# Reshaping a nanobody against a Leucobacter DUF6891 protein

A helical tryptophan, flanked by acidic residues, was the landmark of the site considered here. It belongs to a DUF6891 domain-containing protein from Leucobacter, and the sequence used may be just one domain of that protein. The binder was a nanobody of 113 residues. Every structure and every effect on binding described below was computed, and none was measured in an experiment.

Target sequence: MTEQAAAPVSTLAPAFAALGEIGVLAREAFPCCGSCGDAEIGAARDDSRVWRGYLFFDTQDAGNIAWDGDTHVSYGAFLDAYVTGDEWESLPEAAQESRYAEIVTALLLDEVFPVLERHGVTVTWNRDLATRVLLSGVALLEP

Starting nanobody: DVQLVESGGGLVQPGGSLRLSCAASESILGILFLAWYRQGPGEQRELVAVINDYRIKEYADSVKGRFTISRDNAKNMVYLLMSNLRPEDTAVYYCNRSENAPWGQGTQVTVSS

In silico complex, binder last:
């Protein structure tokens, strides 16, 4: 059913599992670079539920946890959970950008961040989709 | 799963234009990454252009400024508009969602006088 999760990397693992329960596909130390990560995270979703969004940090970001106790996460939304192809294509390009920003911002602020914060994670984000979200208060798990 | 079928290839003179099409068997909305690749004779397959689900586009340096990728999420189509074609653009062109997904038959583009 669900793909077997990789071994936990950090103290974010319980929060990431909780995100999965609300339809946010979350992965630790996801091995690809930033541009490859978006393609790979989309390919990792399965049919176990309606996935609404995603969140991940790569292996370089995992290294920052060891040094600084923080990491930056990439994120986004799976549009097919929110709109139809006809609805999407009816929008001018600028409206597509703002609609996507509305969807992602609402998902993060109203659902993702509260889950992270309930698990003791400090979240910092400037509400700009061009920047990643900083998660603080994180530690690597023992090898 | 999602099948992607390429078409629109052909023989064209240098400097010419051609539009490739990629038809999906299912909805492409929610597929985060769709791309065109090409494989020239005796060469490895290489990424040509990529488009994400809400419109960010990236291109290989060799085609930047000449090729335009687009997607139509209502018609479940991906396109590659090729302009100012050169002999080195001769290749079989493939549409795919990742390098690890099954490949289609591709569509042959031949640029020669």
């Amino acid at each position: 059913m669900t793909e077997q999760a990789a071994a936990p990397v950090s103290t974010l693992a319980p929060a990431f599992a909780a995100l999965g329960e609300i339809g946010v596909l979350a992965r630790e130390a996801f091995p690809c670079c930033g541009s490859c990560g978006d393609a790979e995270i989309g390919a990792a979703r399965d049919d176990s539920r309606v996935w609404r969004g995603y969140l991940f940090f790569d292996t370089q970001d995992a290294g920052n946890i060891a040094w600084d106790g923080d990491t930056h996460v990439s994120y986004g939304a799976f549009l097919d959970a929110y709109v139809t192809g006809d609805e999407w294509e009816s929008l001018p390009e600028a409206a597509q950008e703002s609609r996507y920003a509305e969807i992602v911002t609402a998902l993060l602020l109203d659902e993702v961040f509260p889950v992270l914060e309930r698990h003791g994670v400090t979240v910092t984000w400037n509400r700009d989709l061009a920047t990643r979200v900083l998660l603080s208060g994180v530690a690597l798990l023992e090898p | 799963d999602v099948q992607l079928v390429e078409s629109g290839g052909g023989l064209v003179q240098p400097g010419g234009s051609l539009r490739l099409s990629c038809a999906a068997s299912e909805s492409i909305l929610g597929i985060l990454f769709l791309a065109w690749y090409r494989q020239g004779p005796g060469e490895q397959r290489e990424l040509v252009a990529v488009i994400n689900d809400y419109r960010i586009k990236e291109y290989a340096d060799s085609v930047k400024g000449r090729f335009t990728i687009s997607r139509d999420n209502a018609k479940n189509m991906v396109y590659l508009l090729m302009s100012n074609l050169r002999p080195e653009d001769t290749a079989v062109y493939y549409c795919n969602r990742s390098e690890n997904a099954p490949w289609g038959q591709g569509t042959q583009v031949t640029v020669s006088s």

Residues are numbered sequentially along each chain, not by an antibody convention. Both chains have a Y54, so the owner is always specified.

In the starting model, the nanobody's CDR1 lay across the target from A39 to the tryptophan, W88. CDR2 met target L79, W88 and Y100, while framework residues N73 and A74 sat against target E89. Each round made one mutation in the running best, initially the starting nanobody, and compared the two.

## Round 1: D53A

Binder D53, in CDR2, rested against target L79. Replacing it with alanine gave a poorer predicted binder, and the mutation was dropped. The variant could not be placed reliably on the target, so there were no new contacts to interpret. The carboxylate may have supported the loop or a polar interaction in a way that a methyl group could not.

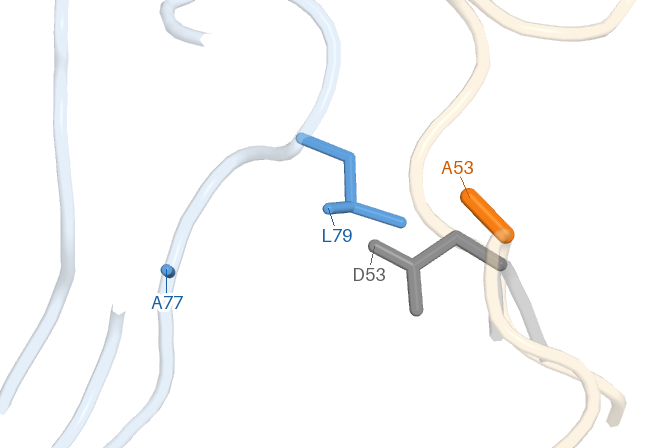
D53A beside target A77 and L79, with the old side chain in gray, the new one in orange and target residues in blue. Only one of the repeated predictions is pictured each time, with dashes for its possible hydrogen bonds; only those that persist from model to model count as bonds in the text.

## Round 2: L29F

In CDR1, binder L29 nestled among target L79, D80, V83, T84 and W88. The phenylalanine variant ranked higher and became the running best. Its ring kept those neighbors and also reached target G85, suggesting that a broader nonpolar side chain covered the patch more fully in this setting. Elsewhere, binder I56 met target E97, while framework contacts with target E89 thinned.

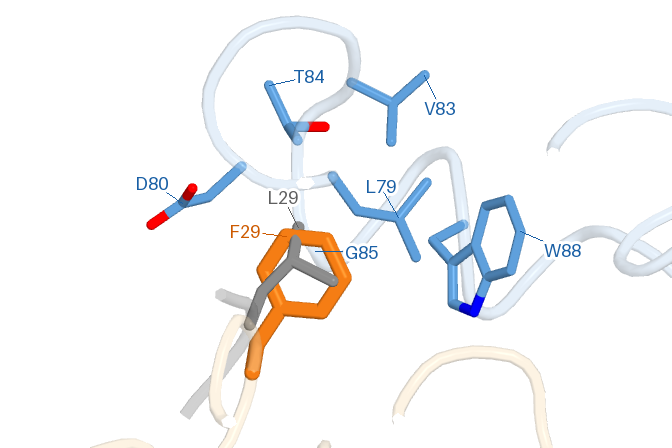
L29F among target L79, D80, V83, T84, G85 and W88.

## Round 3: R55E

Binder R55, in CDR2, formed a salt bridge with target E89, lay against E93 and hydrogen-bonded to Q96. Reversing its charge was predicted to impair binding severely, so arginine stayed. No dependable complex emerged. A glutamate would both forfeit the salt bridge and face the target's own carboxylates, a likely source of repulsion.

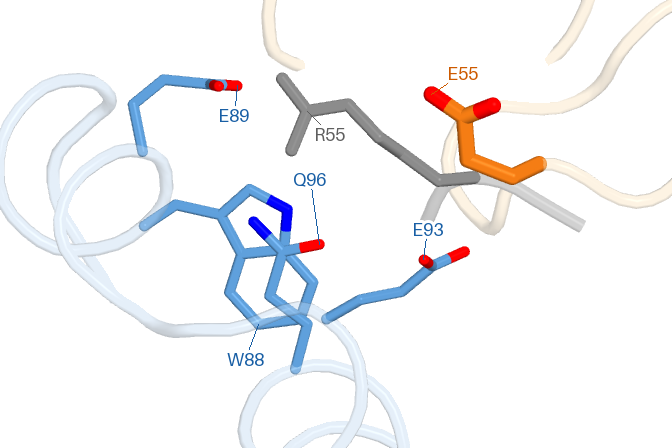
R55E with target W88, E89, E93 and Q96.

## Round 4: S98K

Binder S98, in CDR3, only grazed target A39 and E40. With lysine here the design ranked far lower and was discarded. The model found no convincing placement, and the earlier contacts did not explain why. A positive charge near target E40 might have looked attractive, but a nearby opposite charge does not guarantee a workable salt bridge.

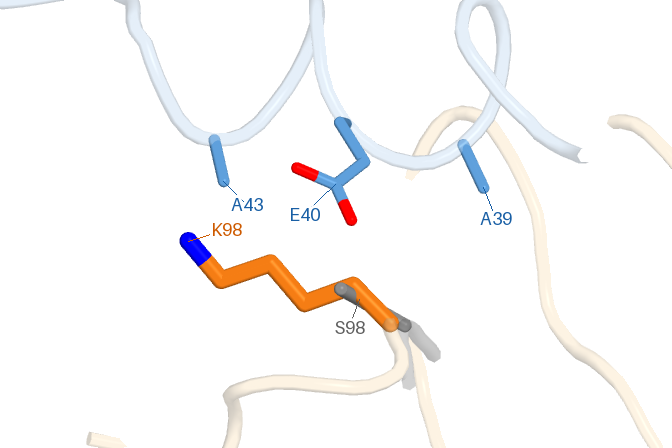
S98K near target A39, E40 and A43.

## Round 5: N52R

Binder N52, in CDR2, had no consistent partner on the target. Arginine at this position was expected to enhance affinity, and N52R joined L29F in the running best.

The new side chain only brushed target D38, though its charge suited that acidic neighbor. The adjacent residues also shifted: binder D53 left target L79 and hydrogen-bonded to target Y54, while binder Y54 left target W88, settled against L79 and bonded to its backbone. The gain may have owed as much to this rearrangement as to the charge.

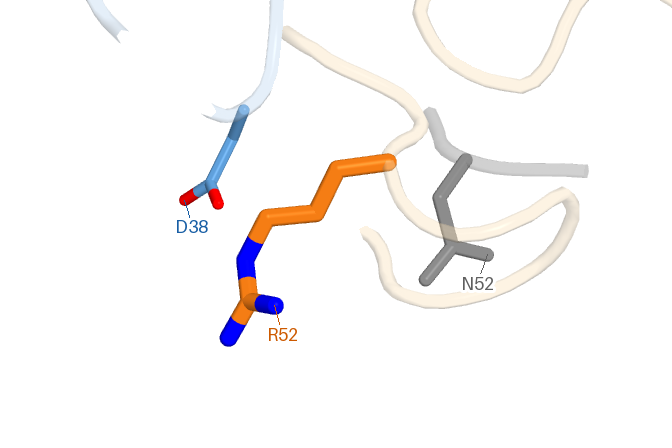
N52R next to target D38.

## Round 6: S98L

Binder S98 now lay against target A39. Substituting leucine left the ranking essentially unchanged, and serine was retained. Leucine touched both target A39 and E40, and the framework gained contacts, but binder N100 lost its hydrogen bond to target E40. These changes may have cancelled out. Since leucine fitted, bulk alone was unlikely to explain the result with lysine.

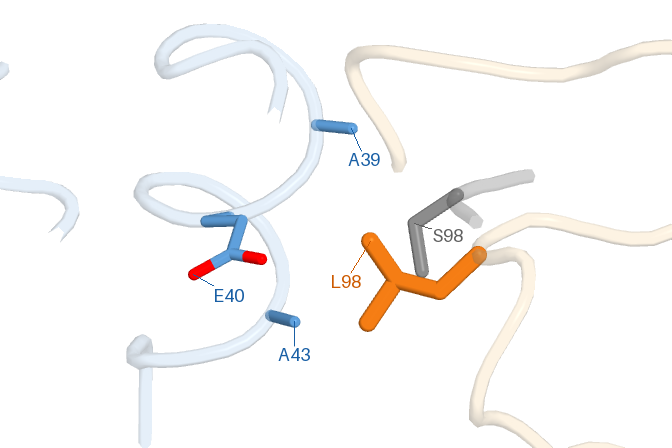
S98L near target A39, E40 and A43.

## Round 7: Y54M

Binder Y54, in CDR2, lay against target F78, L79 and Y100 and hydrogen-bonded to the backbone of L79. Methionine made the design a poorer predicted binder and was not kept. It still touched target F78 and L79, but the hydrogen bond and the contact with Y100 disappeared. A flexible nonpolar chain apparently could not replace an aromatic ring bearing a hydroxyl group.

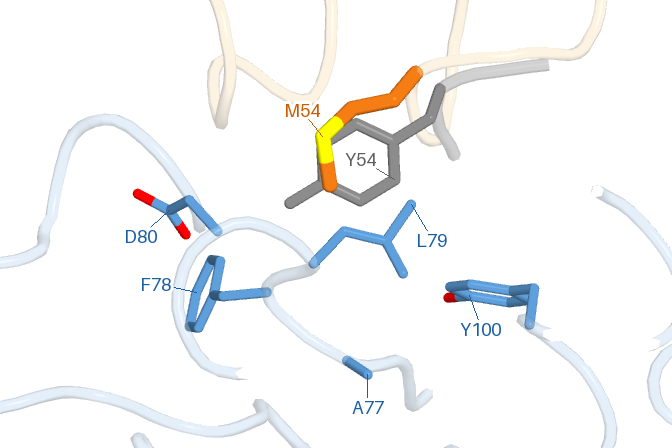
Binder Y54M with target A77, F78, L79, D80 and Y100.

## Round 8: L32P

Binder L32, in CDR1, leaned on target Y54 and F78. Changing it to proline was predicted to improve binding, and the mutation was carried forward.

Proline kept only the contact with target F78. Meanwhile binder F33 reached target D38, R55 met Q96 and S98 met E40, although binder D53 lost its bond to target Y54. Because proline restricts the backbone, it may have held CDR1 in a useful shape, offsetting its smaller footprint.

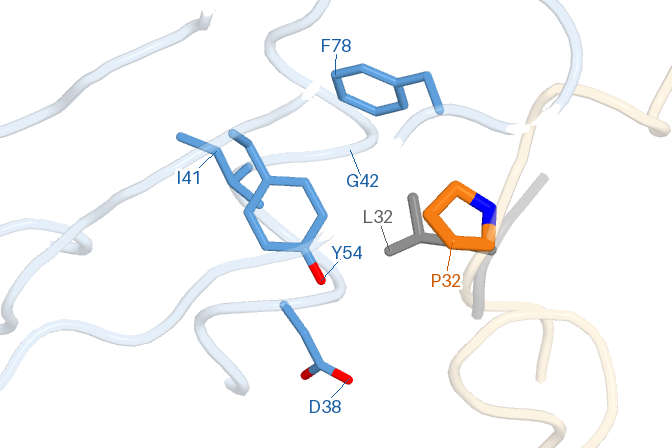
L32P with target D38, I41, G42, Y54 and F78.

## Round 9: F33A

The next CDR1 residue, binder F33, covered target C36, D38 and A39. Cutting it back to alanine sent the design far down the ranking, so the running best was unchanged. Alanine still touched target D38 and A39 but not C36, and binder N100 lost a backbone hydrogen bond to target E40. A lone methyl group probably provided too little bulk to fill this space or support the loop.

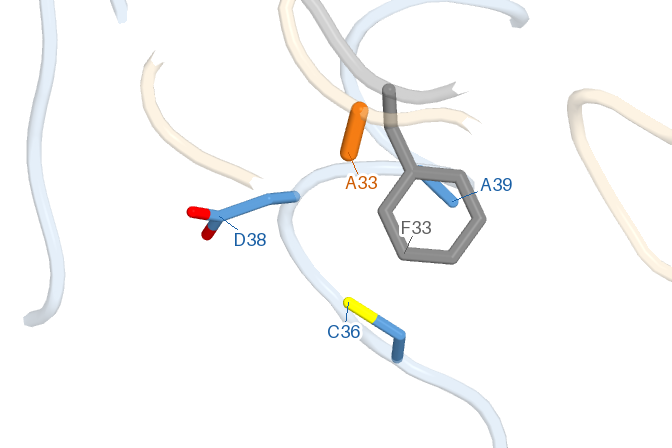
F33A against target C36, D38 and A39.

## Round 10: I56G

Binder I56, in CDR2, made no lasting contact with the target at this stage. The glycine variant ranked lower and was set aside. Glycine made no lasting contact either, but binder Y54 lost its hydrogen bonds to the backbone of target A77 and L79, and binder D53 moved from target Y100 to L79. Glycine's flexibility may have loosened a loop whose other residues needed precise placement.

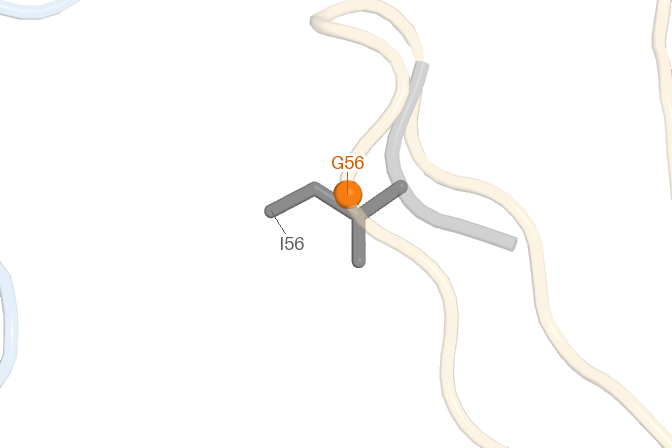
I56G, with no target residue close enough to be drawn.

## Round 11: E58T

Binder E58, at the end of CDR2, likewise had no regular target partner. Threonine there was expected to reduce affinity sharply, and glutamate remained. The variant had no trustworthy bound arrangement, and direct contacts offered no explanation. A role within the nanobody itself was possible but unproven.

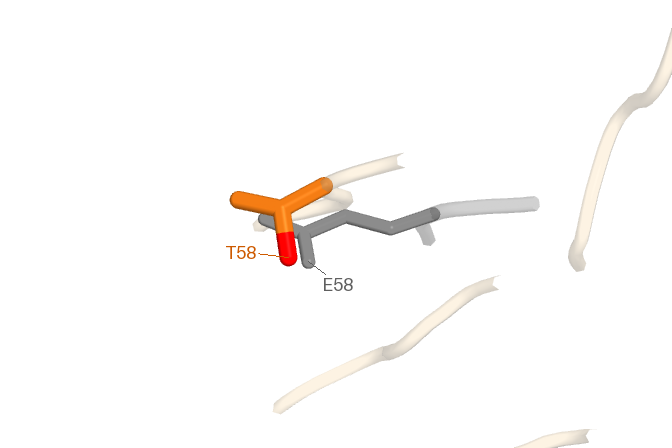
E58T, with no target residue within drawing range.

## Round 12: F33V

Binder F33 still spanned target C36, D38 and A39. Valine produced a better predicted binder, which became the running best.

Like alanine, valine touched target D38 and A39 and gave up C36, so losing C36 could not by itself account for the alanine result. A compact, branched side chain perhaps supplied enough bulk while letting the surfaces settle together. Binder D53 also regained its hydrogen bond to target Y54, and binder R55 exchanged target Q96 for Y100.

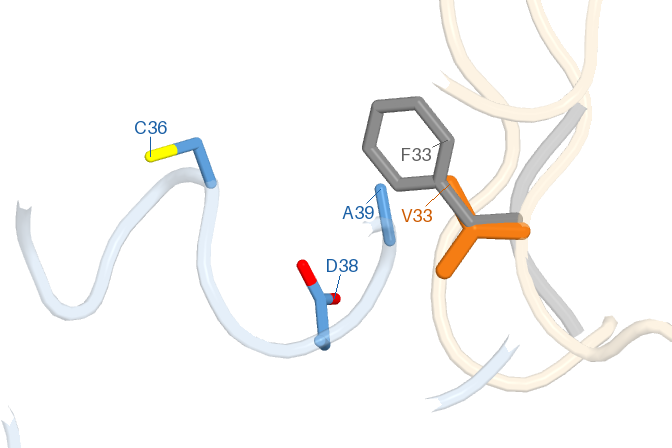
F33V against target C36, D38 and A39.

## Round 13: R55G

By now binder R55 formed a salt bridge with target E97 and lay along E97 and Y100. Replacing it with glycine was predicted to impair binding greatly, and the variant was rejected. Glycine scarcely reached target E93, and binder D53 lost its contacts with target Y54 and Y100. Together with R55E, this suggested that the acidic surface favored a long, positively charged side chain, since merely removing it was also costly.

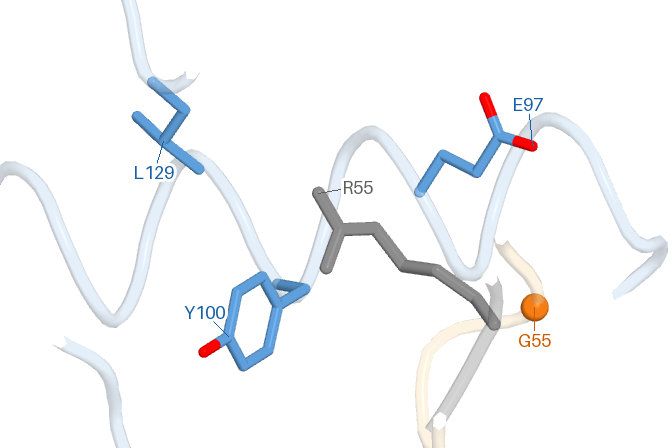
R55G with target E97, Y100 and L129.

## Round 14: F29L

Binder F29 contacted target L79, D80, V83, T84, G85 and W88, and this mutation restored the original leucine. The resulting design ranked higher and took over as the running best.

Leucine kept target L79, D80, V83 and T84 but released G85 and W88. Binder S98 gained a hydrogen bond to target E40, and binder D53 no longer sat close to the like-charged target D38. N52R, L32P and F33V had all arrived since round 2 and may have changed which side chain fitted best. A substitution's value can depend on the rest of the design.

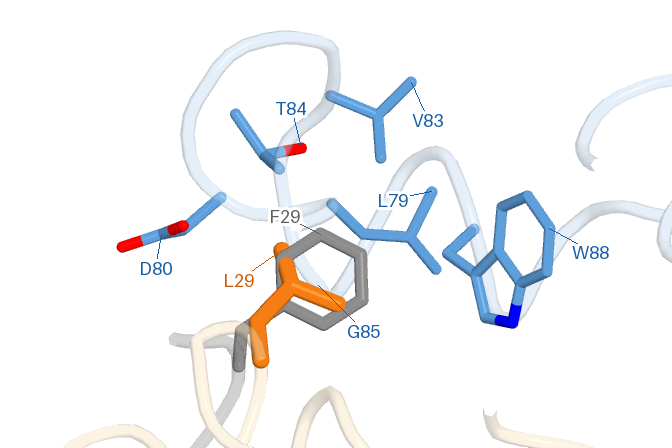
F29L among target L79, D80, V83, T84, G85 and W88.

## Round 15: Y54L

Binder Y54 lay against target L79 and Y100, with a hydrogen bond to the L79 backbone. The leucine variant was a much poorer predicted binder, so tyrosine was kept. Only the side-chain contact with target L79 survived, and binder D53 lost its hydrogen bonds to target Y54 and Y100. As with methionine, nonpolar character alone seemed insufficient, although neither variant separated the ring's contribution from the hydroxyl's.

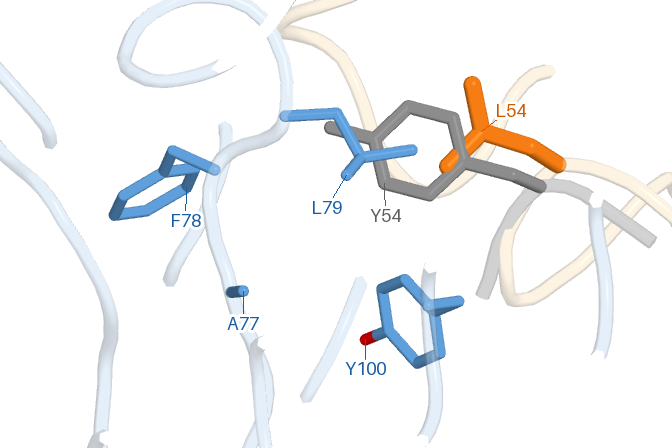
Binder Y54L with target A77, F78, L79 and Y100.

## Round 16: D53T

Binder D53 hydrogen-bonded to target Y54 and Y100 and also rested on the latter. Threonine lowered the ranking steeply and was not adopted. It touched target L79 instead of bonding to the tyrosines, while binder Y54 lost its hold on that same leucine. A carboxylate is a good acceptor for tyrosine hydroxyls, and neither threonine nor the earlier alanine appeared able to take its place.

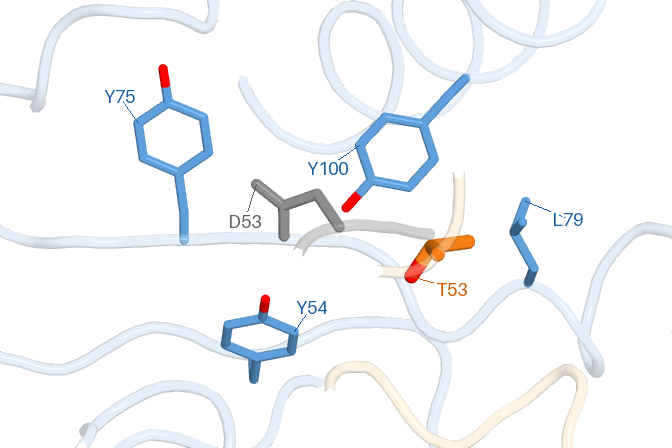
D53T with target Y54, Y75, L79 and Y100.

## Round 17: L29R

Binder L29 again occupied the patch formed by target L79, D80, V83 and T84. Arginine was expected to reduce affinity substantially, and leucine stayed. No reliable complex was obtained. Despite the nearby target D80, pressing a charged group against L79 and V83 would probably cost more in lost hydration than it returned.

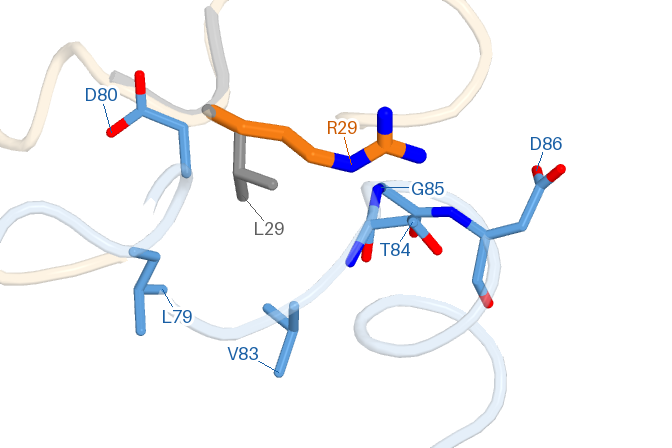
L29R laid onto the earlier design's pose, with target L79, D80, V83, T84, G85 and D86.

## Round 18: L29K

Lysine was next substituted for binder L29, in its place against target L79, D80, V83 and T84. This design ranked far lower and was discarded. It too lacked a credible placement on the target. Both basic residues had fared badly where leucine and phenylalanine were accommodated, pointing to a preference for nonpolar side chains.

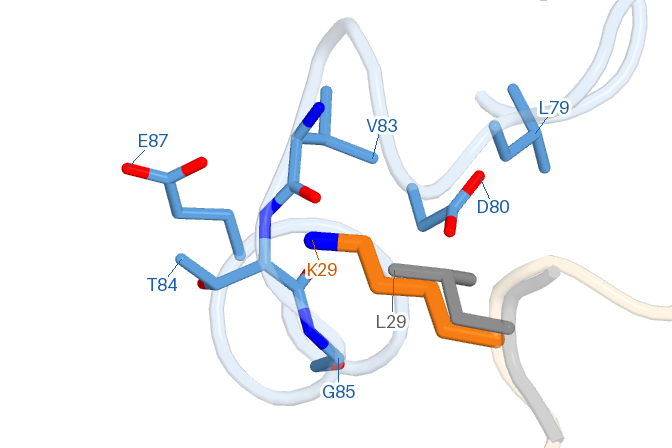
L29K laid onto the earlier design's pose, with target L79, D80, V83, T84, G85 and E87.

## The final design and what the target favors

The best design overall was the one from round 14, L32P/F33V/N52R relative to the start. It ranked far higher than the starting nanobody, and its interface was predicted with confidence.

Final nanobody: DVQLVESGGGLVQPGGSLRLSCAASESILGIPVLAWYRQGPGEQRELVAVIRDYRIKEYADSVKGRFTISRDNAKNMVYLLMSNLRPEDTAVYYCNRSENAPWGQGTQVTVSS

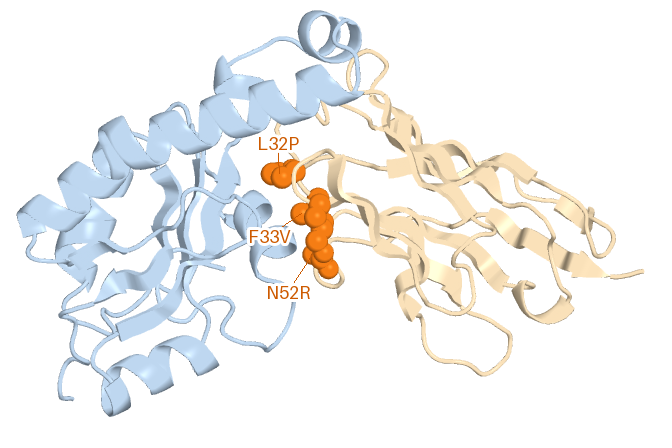
The whole final complex, with the target in pale blue, the binder in pale orange and side chains that differ from the start as orange spheres.

In CDR1, the predictions favored nonpolar side chains of moderate size: binder L29 against target L79, D80, V83 and T84, P32 against target F78, and V33 against target D38 and A39. Binder G30 added a backbone hydrogen bond to target R45.

In CDR2, they favored specific polar chemistry. Binder R52 and R55 formed salt bridges with target D38 and E97, respectively. Between them, binder D53 bonded to target Y54 and Y100, while binder Y54 combined aromatic packing with a hydrogen bond to the backbone of target L79. Around this core, binder S98 and N100 bonded to target E40, and framework N73 and A74 lay along target D86, W88 and E89, though only position 98 among these was tested.

The predictions argued against positive charge at binder position 29, lysine at 98, alanine at 33, and the replacements tried for D53, Y54 and R55. They also favored keeping binder I56 and E58, despite their lack of steady contacts. This acidic site appeared to suit arginine where it could meet a carboxylate, provided that its nonpolar patches and tyrosines kept their own partners.